Target, prefoldin subunit 1 from soybean (Glycine subgenus Soja), possibly one domain of the full protein: MASISPSSSNTSPSAADLTKQLRLHEVAIAELNNQPSSRAVYQRDGNIFFRTTIQTATATEQKQLESAQAKLKSLN
Starting binder, a nanobody of 124 residues: QVKLEESGGGSVQTGGSLRLTCAASGRTSSLKLMGWFRQAPGKEREFVSGIDLSDGITGYADSVKGRFTISRDNAKNTVDLQMNSLKPEDTAIYYCAATRGYYMLEGGEGIDYWGQGTQVTVSS

Co-folded model of the target and the binder:
């Protein structure tokens, strides 16, 4: 799976940009799901960069995936 | 590709200080986070500190909080780890890490780019 940055910077993301973002989040979720549930994750959320859990990090990635899917669907 | 190169490691006595520097080169514009991991003999690799390259927000493992400070250079090509009040428990190989993602797993799984490592030894 391609390791492409989700922050392709344009004023509005294209369908290609959104597809790349969606795949990045899918890969991240798969990687997180392959970890022991006790594995700590350090993640940026809001104004802090903090220790969190696999479950919380996965939920964040899932929300980002769903946001990208909605944006892509709205372009059709 | 991105290349990460560490410098500044060495030996110090308990209570001493060292400053590590990681220089990033290549296609660095895709990087989101940089940070430091360490691995002591016989132990698993562990997260030490991270920094968001876009706005400089930092994070630390509990074991180093208050003693270590991560920072980025204004030239935007280096990340430093200032290590103060060093303890023998800090003895390890320190690795610079960089990722295009938004998280770092404690063991370093899924990190996109690693440096070669630099030894830090703290004697009693």
């Amino acid at each position: 799976m391609a390791s492409i940055s989700p922050s392709s910077s344009n004023t509005s993301p294209s369908a290609a940009d959104l597809t790349k973002q969606l795949r990045l989040h899918e890969v991240a979720i798969a990687e997180l799901n392959n970890q022991p549930s006790s594995r700590a994750v350090y993640q940026r959320d809001g104004n802090i960069f903090f220790r969190t859990t696999i479950q919380t990090a996965t939920a964040t990635e899932q929300k980002q995936l769903e946001s990208a899917q909605a944006k892509l669907k709205s372009l059709n | 590709q991105v290349k990460l190169e560490e410098s500044g490691g060495g030996s110090v006595q308990t209570g001493g200080s060292l400053r590590l520097t990681c220089a990033a080169s290549g296609r660095t514009s895709s990087l989101k986070l940089m940070g430091w991991f360490r691995q002591a003999p016989g132990k698993e690799r562990e997260f030490v500190s991270g920094i968001d390259l876009s706005d400089g927000i930092t994070g630390y493992a509990d074991s180093v909080k208050g003693r270590f400070t991560i920072s980025r250079d204004n030239a935007k090509n280096t990340v430093d780890l200032q290590m103060n009040s060093l303890k023998p428990e800090d003895t390890a190989i320190y690795y610079c890490a960089a990722t295009r993602g938004y998280y770092m797993l404690e063991g370093g799984e899924g990190i996109d780019y690693w440096g070669q490592g630099t030894q830090v030894t703290v004697s009693s």

Residues in both chains were numbered sequentially along the sequences shown, so the nanobody positions do not follow an antibody numbering scheme. Prefoldin is a chaperone that helps deliver unfolded proteins to the chaperonin that folds them.

The patch of target that concerned us had three parts. Helices supplied Leu24, Val27, Ala28, Glu31, Leu32, Ile54 and Glu61. Strands supplied Ala40, Val41, Tyr42, Gln43, Arg44, Ile48, Phe49 and Arg51. Loops supplied Gln35, Ser38, Arg39 and Asn47. It was a mixed surface, with greasy side chains interrupted by arginines and a few acids.

Every structure and every outcome here came from computation; nothing was measured at the bench. The starting nanobody had no reliably predicted placement on the target, so its contacts could not be read. It served as the first parent, meaning the best design so far, against which each new edit was compared.

Trial 1 paired two edits, p.Leu33Thr in CDR1 and p.Glu106Tyr in CDR3. Predicted affinity was lower, and the parent stayed as it was. Neither design had a placement firm enough to show what residues 33 and 106 touched. The pair removed a greasy side chain and a negative charge together, and either loss might have hurt on a surface with both greasy and positively charged residues. The trial could not say which mattered.

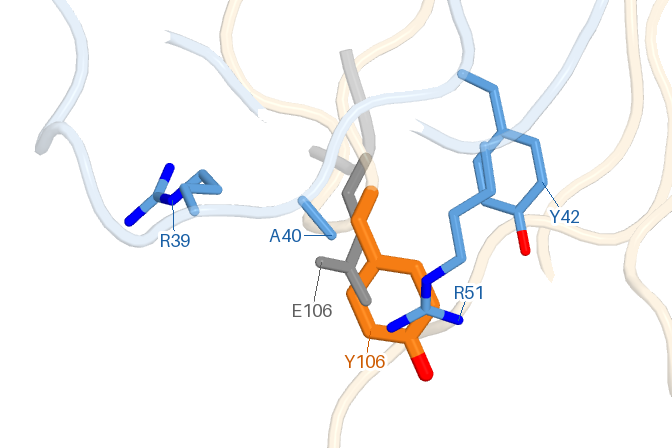
Close-up of p.Glu106Tyr with the old side chain in gray, the new one in orange, and target residues Arg39, Ala40, Tyr42 and Arg51 in blue. In every panel, a dashed line is a polar contact in that particular model; the description keeps to bonds found in a majority of the models.

Trial 2 took two edits in CDR3, p.Arg100Lys and p.Tyr102Arg. The double variant was a poorer predicted binder than the parent, so neither edit was kept. Position 100 kept its positive charge, while position 102 gave up an aromatic ring for a new one. That added charge may have been unwelcome near a target surface that already carried several arginines, but without a dependable placement this remained a guess.

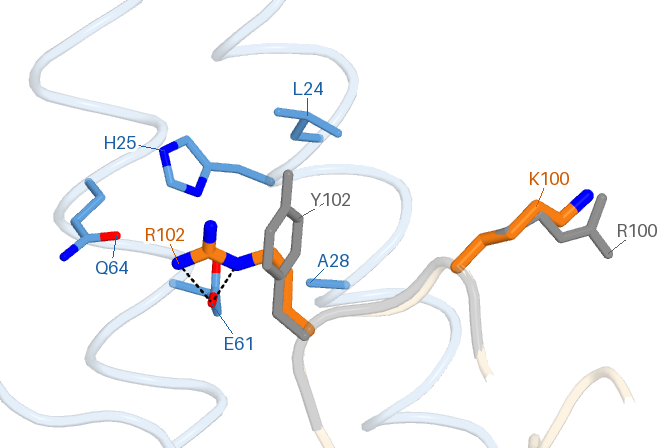
Close-up of p.Arg100Lys and p.Tyr102Arg, with the old binder laid onto the new pose, beside target residues Leu24, His25, Ala28, Glu61 and Gln64.

Trial 3 returned to CDR1 with a single edit, p.Leu33Asn. It was predicted to diminish binding, and Leu33 stayed. Asparagine is close to leucine in size but polar, so the likeliest reading was that position 33 did better with a greasy side chain. The worse result for the pair containing threonine pointed the same way. The contacts themselves were still out of view.

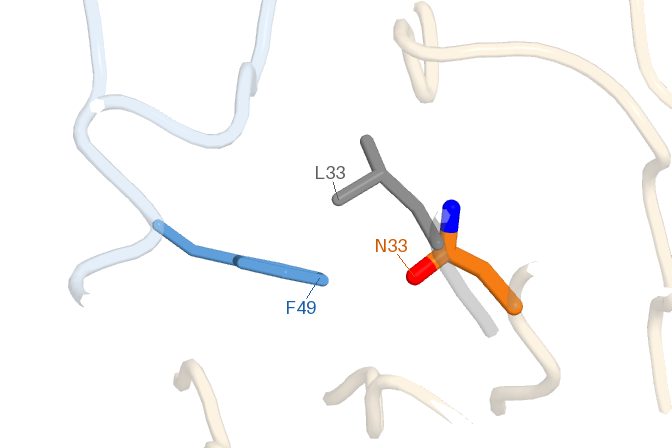
Close-up of p.Leu33Asn beside target residue Phe49.

Trial 4 made one edit in CDR3, p.Glu106Trp. Predicted affinity fell, and the parent was unchanged. Here position 106 was tested alone, so the drop belonged to this edit. Tryptophan offers a large aromatic surface but no negative charge, and losing that charge was a plausible cause. No trustworthy contacts were available to check it.

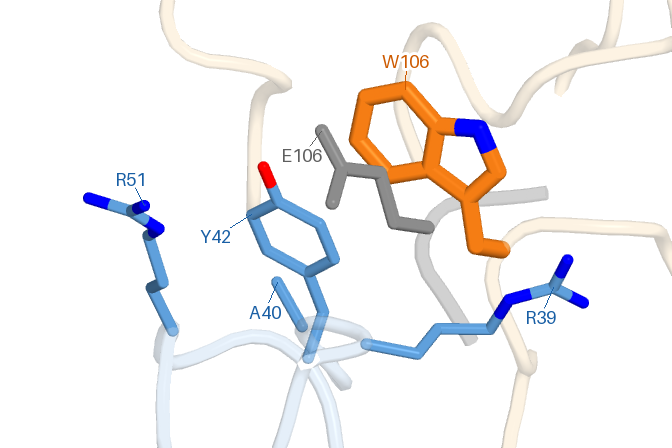
Close-up of p.Glu106Trp beside target residues Arg39, Ala40, Tyr42 and Arg51.

Trial 5 moved three residues back along the same loop with p.Tyr103Lys. The variant was a poorer predicted binder, and Tyr103 remained. The edit replaced an aromatic ring with a flexible, positively charged chain. If this part of CDR3 faced greasy target residues, lysine would have been a poor match, though the models gave no firm view of it at this stage.

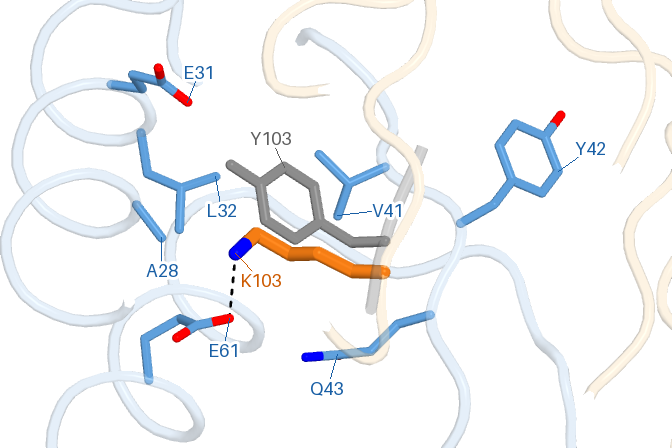
Close-up of p.Tyr103Lys beside target residues Ala28, Glu31, Leu32, Val41, Tyr42, Gln43 and Glu61.

Trial 6 combined p.Asp52Glu in CDR2 with p.Arg100Met in CDR3. Together they were predicted to weaken binding, and both were dropped. The first edit kept its negative charge but lengthened the side chain; the second removed a positive charge. Either change could have contributed, and with no reliable contacts before or after, the cause stayed open.

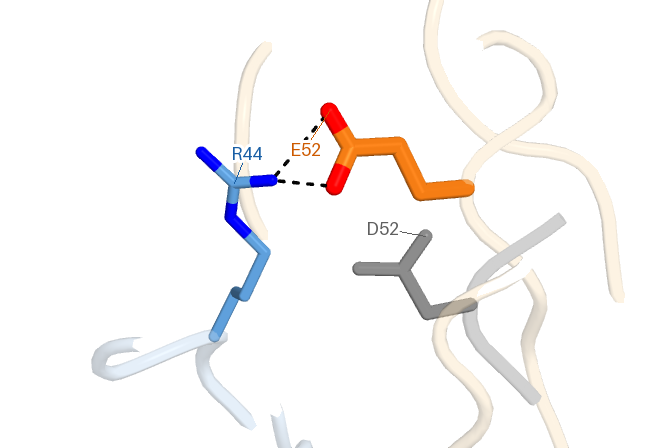
Close-up of p.Asp52Glu beside target residue Arg44.

Trial 7 came back to position 106 with p.Glu106His. Predicted affinity was again lower than the parent's, so Glu106 stayed. Histidine is smaller than tryptophan and polar, yet it too lacks glutamate's negative charge. Two single edits of quite different size had now failed to match glutamate, which made charge a more likely explanation than bulk, although the interaction itself could not be seen.

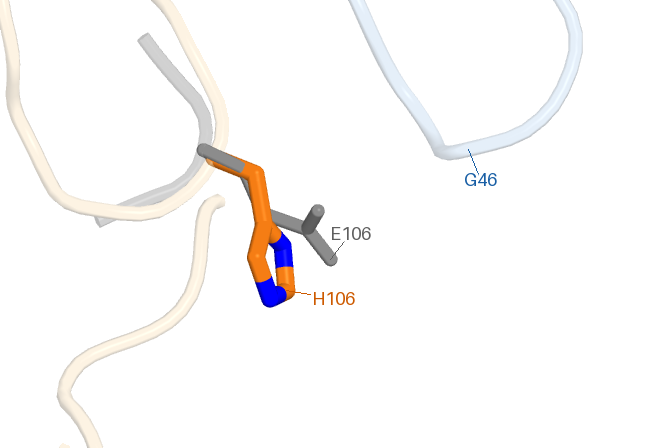
Close-up of p.Glu106His, with the old binder laid onto the new pose, beside target residue Gly46.

Trial 8 revisited position 103 with p.Tyr103Phe. This was a better predicted binder, and Phe103 was carried forward in the new parent. The placement was now firm enough to read: Phe103 nestled against the target's Ala28, Leu32, Val41, Gln43 and Glu61. The edit kept the ring and removed only its hydroxyl, which probably suited the greasy members of that group. The earlier loss with lysine at this position fitted the same idea. What Tyr103 had touched was unknown, so a direct comparison was not possible.

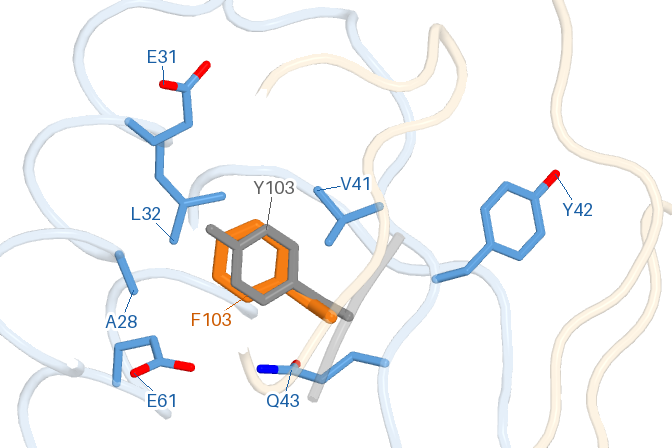
Close-up of p.Tyr103Phe beside target residues Ala28, Glu31, Leu32, Val41, Tyr42, Gln43 and Glu61.

Trial 9 made two edits in CDR2, p.Ile51Trp and p.Ile57Ala. Predicted affinity was essentially unchanged, and the parent was retained. Ile51 had only grazed the target's Phe49, and the much larger tryptophan did no more. Ile57 had rested against Arg44, Asn47 and Ile48; alanine kept the first two and lost Ile48. The binder's Asp52 meanwhile picked up contact with Phe49. Small gains and losses may have cancelled, but the pair could not be separated.

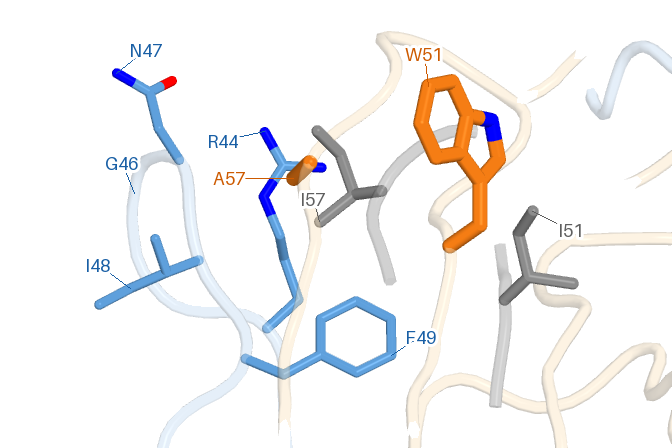
Close-up of p.Ile51Trp and p.Ile57Ala beside target residues Arg44, Gly46, Asn47, Ile48 and Phe49.

Trial 10 tested position 51 by itself, with p.Ile51Thr. The result was level with the parent, and Ile51 stayed. Both isoleucine and threonine met Phe49 only lightly. With so little contact at stake, it made sense that a smaller, more polar side chain changed little.

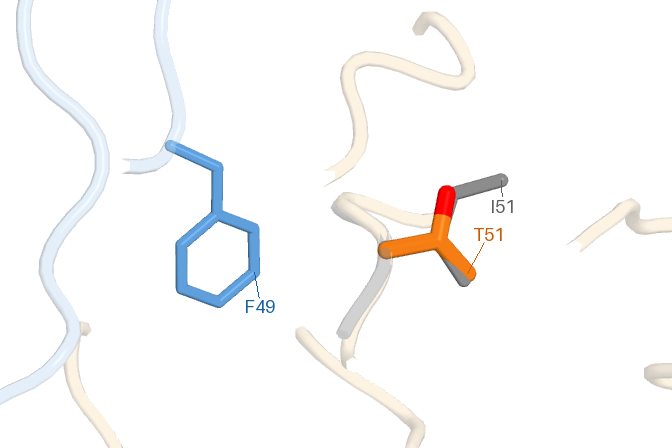
Close-up of p.Ile51Thr beside target residue Phe49.

Trial 11 joined p.Thr58Ala in CDR2 to p.Tyr102Ser in CDR3. The pair was predicted to boost binding, and both edits entered the new parent. Thr58 had shared a backbone-to-backbone hydrogen bond with Phe49; Ala58 kept only a glancing contact there. Tyr102 had leaned on His25, whereas Ser102 formed a backbone-to-backbone hydrogen bond with Arg44. One such bond was therefore exchanged for another. The smaller serine may have let the loop settle closer to Arg44, but the gain belonged to the pair.

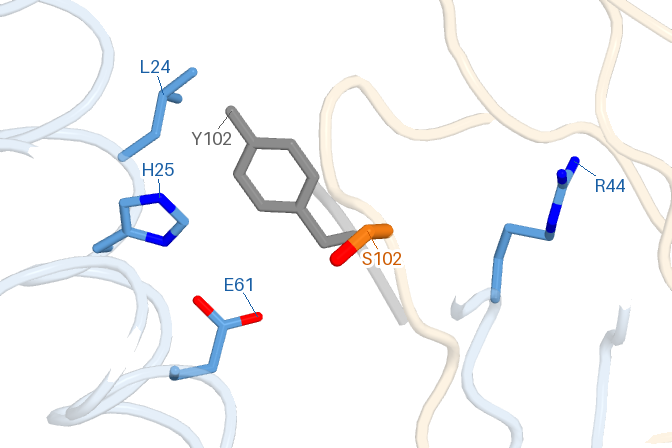
Close-up of p.Tyr102Ser beside target residues Leu24, His25, Arg44 and Glu61.

Trial 12 put p.Ala58Leu together with p.Leu105Ile, the latter in CDR3. Predicted affinity dropped, and Ala58 and Leu105 were kept. Leu58 met Phe49 as lightly as alanine had. Leu105 had touched Glu31, Gln35 and Val41; Ile105 touched Leu32, Gln35 and Arg39 instead. Nearby, Ile57 gained Phe49, but Glu106 lost its contact with Tyr42. That last loss may have contributed, yet the contacts did not settle which edit was responsible.

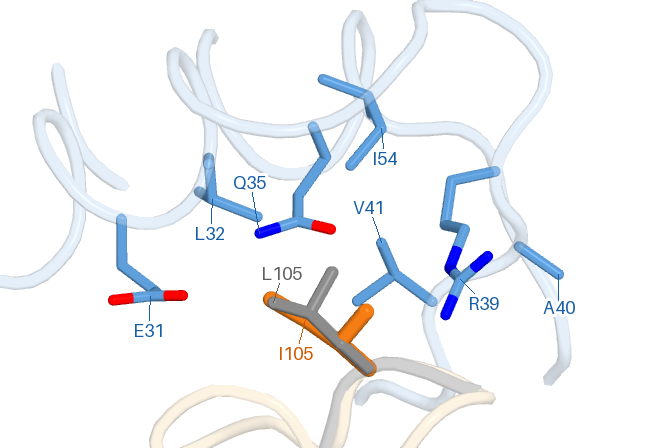
Close-up of p.Leu105Ile beside target residues Glu31, Leu32, Gln35, Arg39, Ala40, Val41 and Ile54.

Trial 13 brought in p.Ser102Tyr and p.Gly110Leu, both in CDR3. The double variant was a far poorer predicted binder, and the parent stood. Before the change, Ser102 held its backbone hydrogen bond with Arg44, and Gly110 lay just within reach of Glu31. Afterward the placement was too uncertain to read. Two small residues had become bulky ones, which may have crowded the loop. Tyr102 had been present in earlier parents, so it was hard to blame that residue alone for so large a fall.

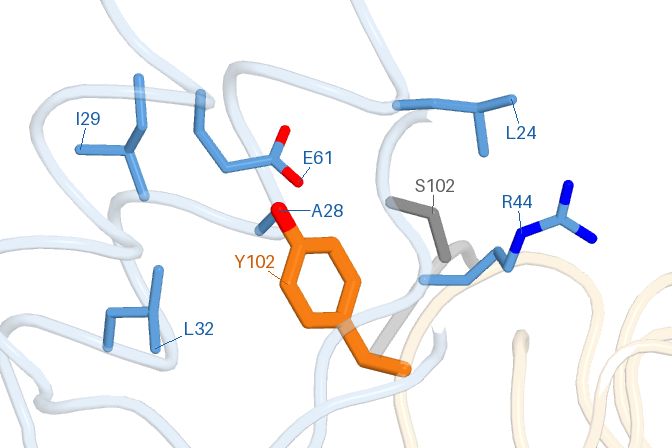
Close-up of p.Ser102Tyr, with the variant laid onto the earlier design's pose, beside target residues Leu24, Ala28, Ile29, Leu32, Arg44 and Glu61.

Trial 14 changed CDR2 twice, with p.Gly50Arg and p.Asp55Phe. Predicted affinity was much lower, and both edits were set aside. In the parent, Gly50 barely met Phe49, while Asp55 made a salt bridge with the target's Arg44. The variant had no dependable placement. Removing the acid that paired with Arg44 was a likely part of the damage, but the new arginine could have added to it.

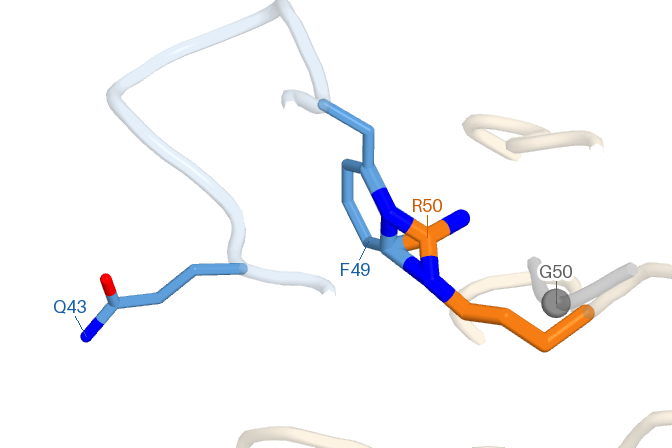
Close-up of p.Gly50Arg beside target residues Gln43 and Phe49.

Trial 15 paired p.Ile57Leu in CDR2 with p.Ser102Glu in CDR3. It was predicted to diminish binding, and the parent was kept. Leu57 held Arg44, Asn47 and Ile48 and added Phe49, so nothing was visibly lost there. Glu102, however, gave up the backbone hydrogen bond with Arg44 for light contact with Gln43, Arg44, Glu61 and Gln64, and Glu106 let go of Arg39 and Tyr42. The CDR3 changes looked the likelier cause, although the edits were not tested apart.

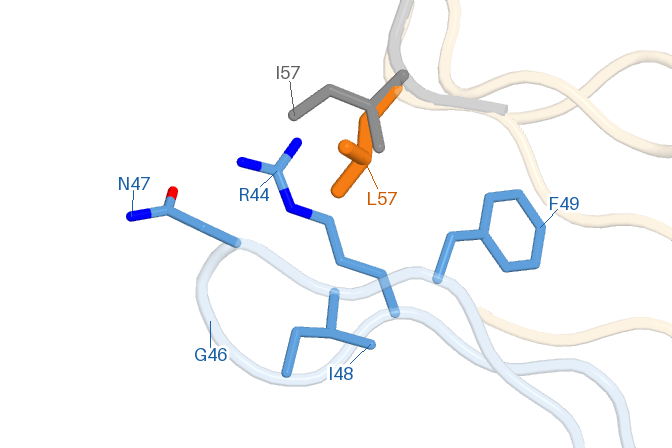
Close-up of p.Ile57Leu beside target residues Arg44, Gly46, Asn47, Ile48 and Phe49.

Trial 16 replaced two CDR3 glycines, with p.Gly101Leu and p.Gly107Asn. This was a far better predicted binder, and both edits passed into the new parent. Gly101 had made no lasting contact; Leu101 settled against Ala28. Gly107 had only brushed Arg39, and Asn107 made fuller contact with it. Arg100 also gained Leu24. There were costs: Phe103 lost Glu61, and Glu109 gave up Gln35 and came near Glu31, another acid. The added side-chain contact probably outweighed these, but the two edits shared the credit.

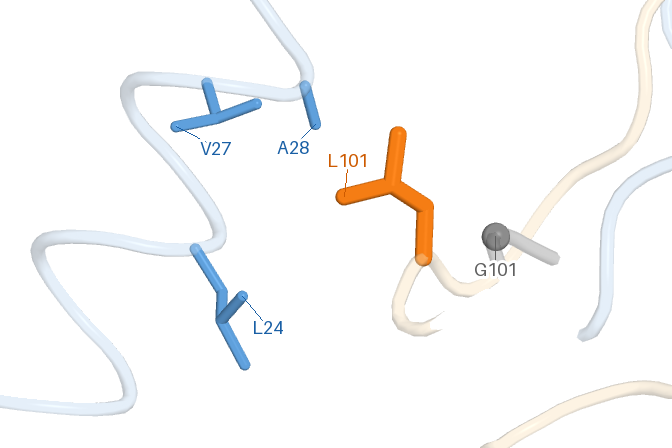
Close-up of p.Gly101Leu beside target residues Leu24, Val27 and Ala28.

Trial 17 swapped two leucines for their isomer, with p.Leu101Ile and p.Leu105Ile. Predicted binding held steady, and the parent kept both leucines. Ile101 still lay against Ala28. Leu105 had met Gln35 and Val41, whereas Ile105 met Glu31, Gln35 and Arg39, and Phe103 regained Glu61. Similar size and greasiness probably explained the even result. It also weakened any case against Ile105 from the earlier pairing with Leu58, though the rest of the loop had since changed.

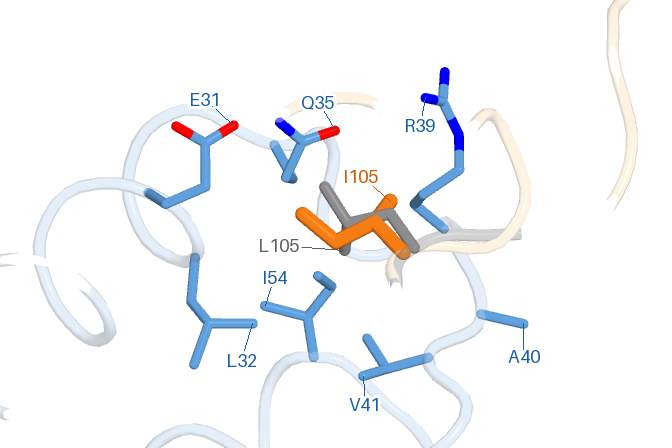
Close-up of p.Leu105Ile beside target residues Glu31, Leu32, Gln35, Arg39, Ala40, Val41 and Ile54.

The best design overall was the one from trial 16. It differed from the start by p.Thr58Ala, p.Gly101Leu, p.Tyr102Ser, p.Tyr103Phe and p.Gly107Asn, and its predicted affinity was far higher, with a confidently modelled interface.

Final binder: QVKLEESGGGSVQTGGSLRLTCAASGRTSSLKLMGWFRQAPGKEREFVSGIDLSDGIAGYADSVKGRFTISRDNAKNTVDLQMNSLKPEDTAIYYCAATRLSFMLENGEGIDYWGQGTQVTVSS

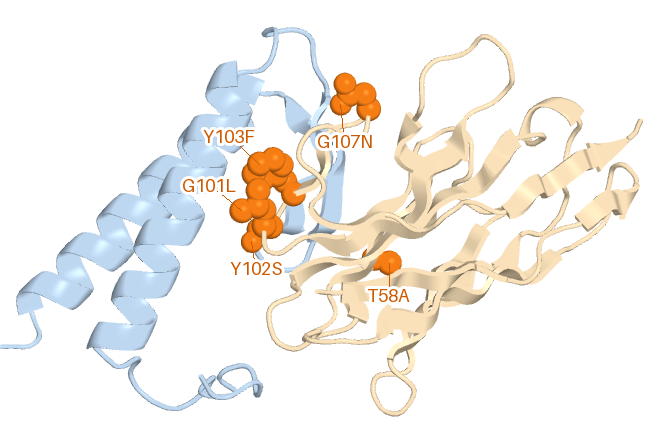
The whole final complex, with the target in pale blue, the binder in pale orange, and the side chains that differ from the start as orange spheres.

What, then, did this target want from a binder? First, the predictions favored acids facing its arginines. In the final model, the binder's Asp52 and Asp55 both made salt bridges with Arg44, and Glu106 made one with Arg51. Glu106 also had its side chain hydrogen-bonded to the backbone of Ala40. Tryptophan and histidine each did worse at 106 when tested alone, so glutamate was the best-supported choice there. The case for Asp52 and Asp55 was softer, because their replacements came with other edits.

Second, the predictions favored greasy side chains at two well-tested places. Position 103 wanted phenylalanine, set among Ala28, Glu31, Leu32, Val41 and Gln43; tyrosine was poorer and lysine poorer still than tyrosine. Position 33 wanted leucine, which lay against Arg44 and Phe49; asparagine alone was worse. At 101, leucine or isoleucine could cover Ala28, and at 105 either seemed acceptable in the final setting.

Third, position 102 appeared to want something small. Serine's backbone bonded with that of Arg44, and variants with arginine, tyrosine or glutamate there all fell short of their parents, though always alongside a second edit. Asparagine at 107, against Arg39, was promising but shared its gain with Leu101, just as Ala58 shared its own with Ser102.

Some places mattered less. Position 51 tolerated threonine, and position 57 showed no clear preference between isoleucine and its replacements.

As for what to avoid, the predictions spoke against removing the charge at 106, placing lysine at 103, or putting a polar residue at 33. They also advised caution with bulk at glycines 50 and 110, neither of which was tested alone. Two blemishes remained in the final model: Lys32 sat near Arg44, and Glu109 near Glu31, each a pairing of like charges. Neither was edited, so whether easing them would help was left as an open question.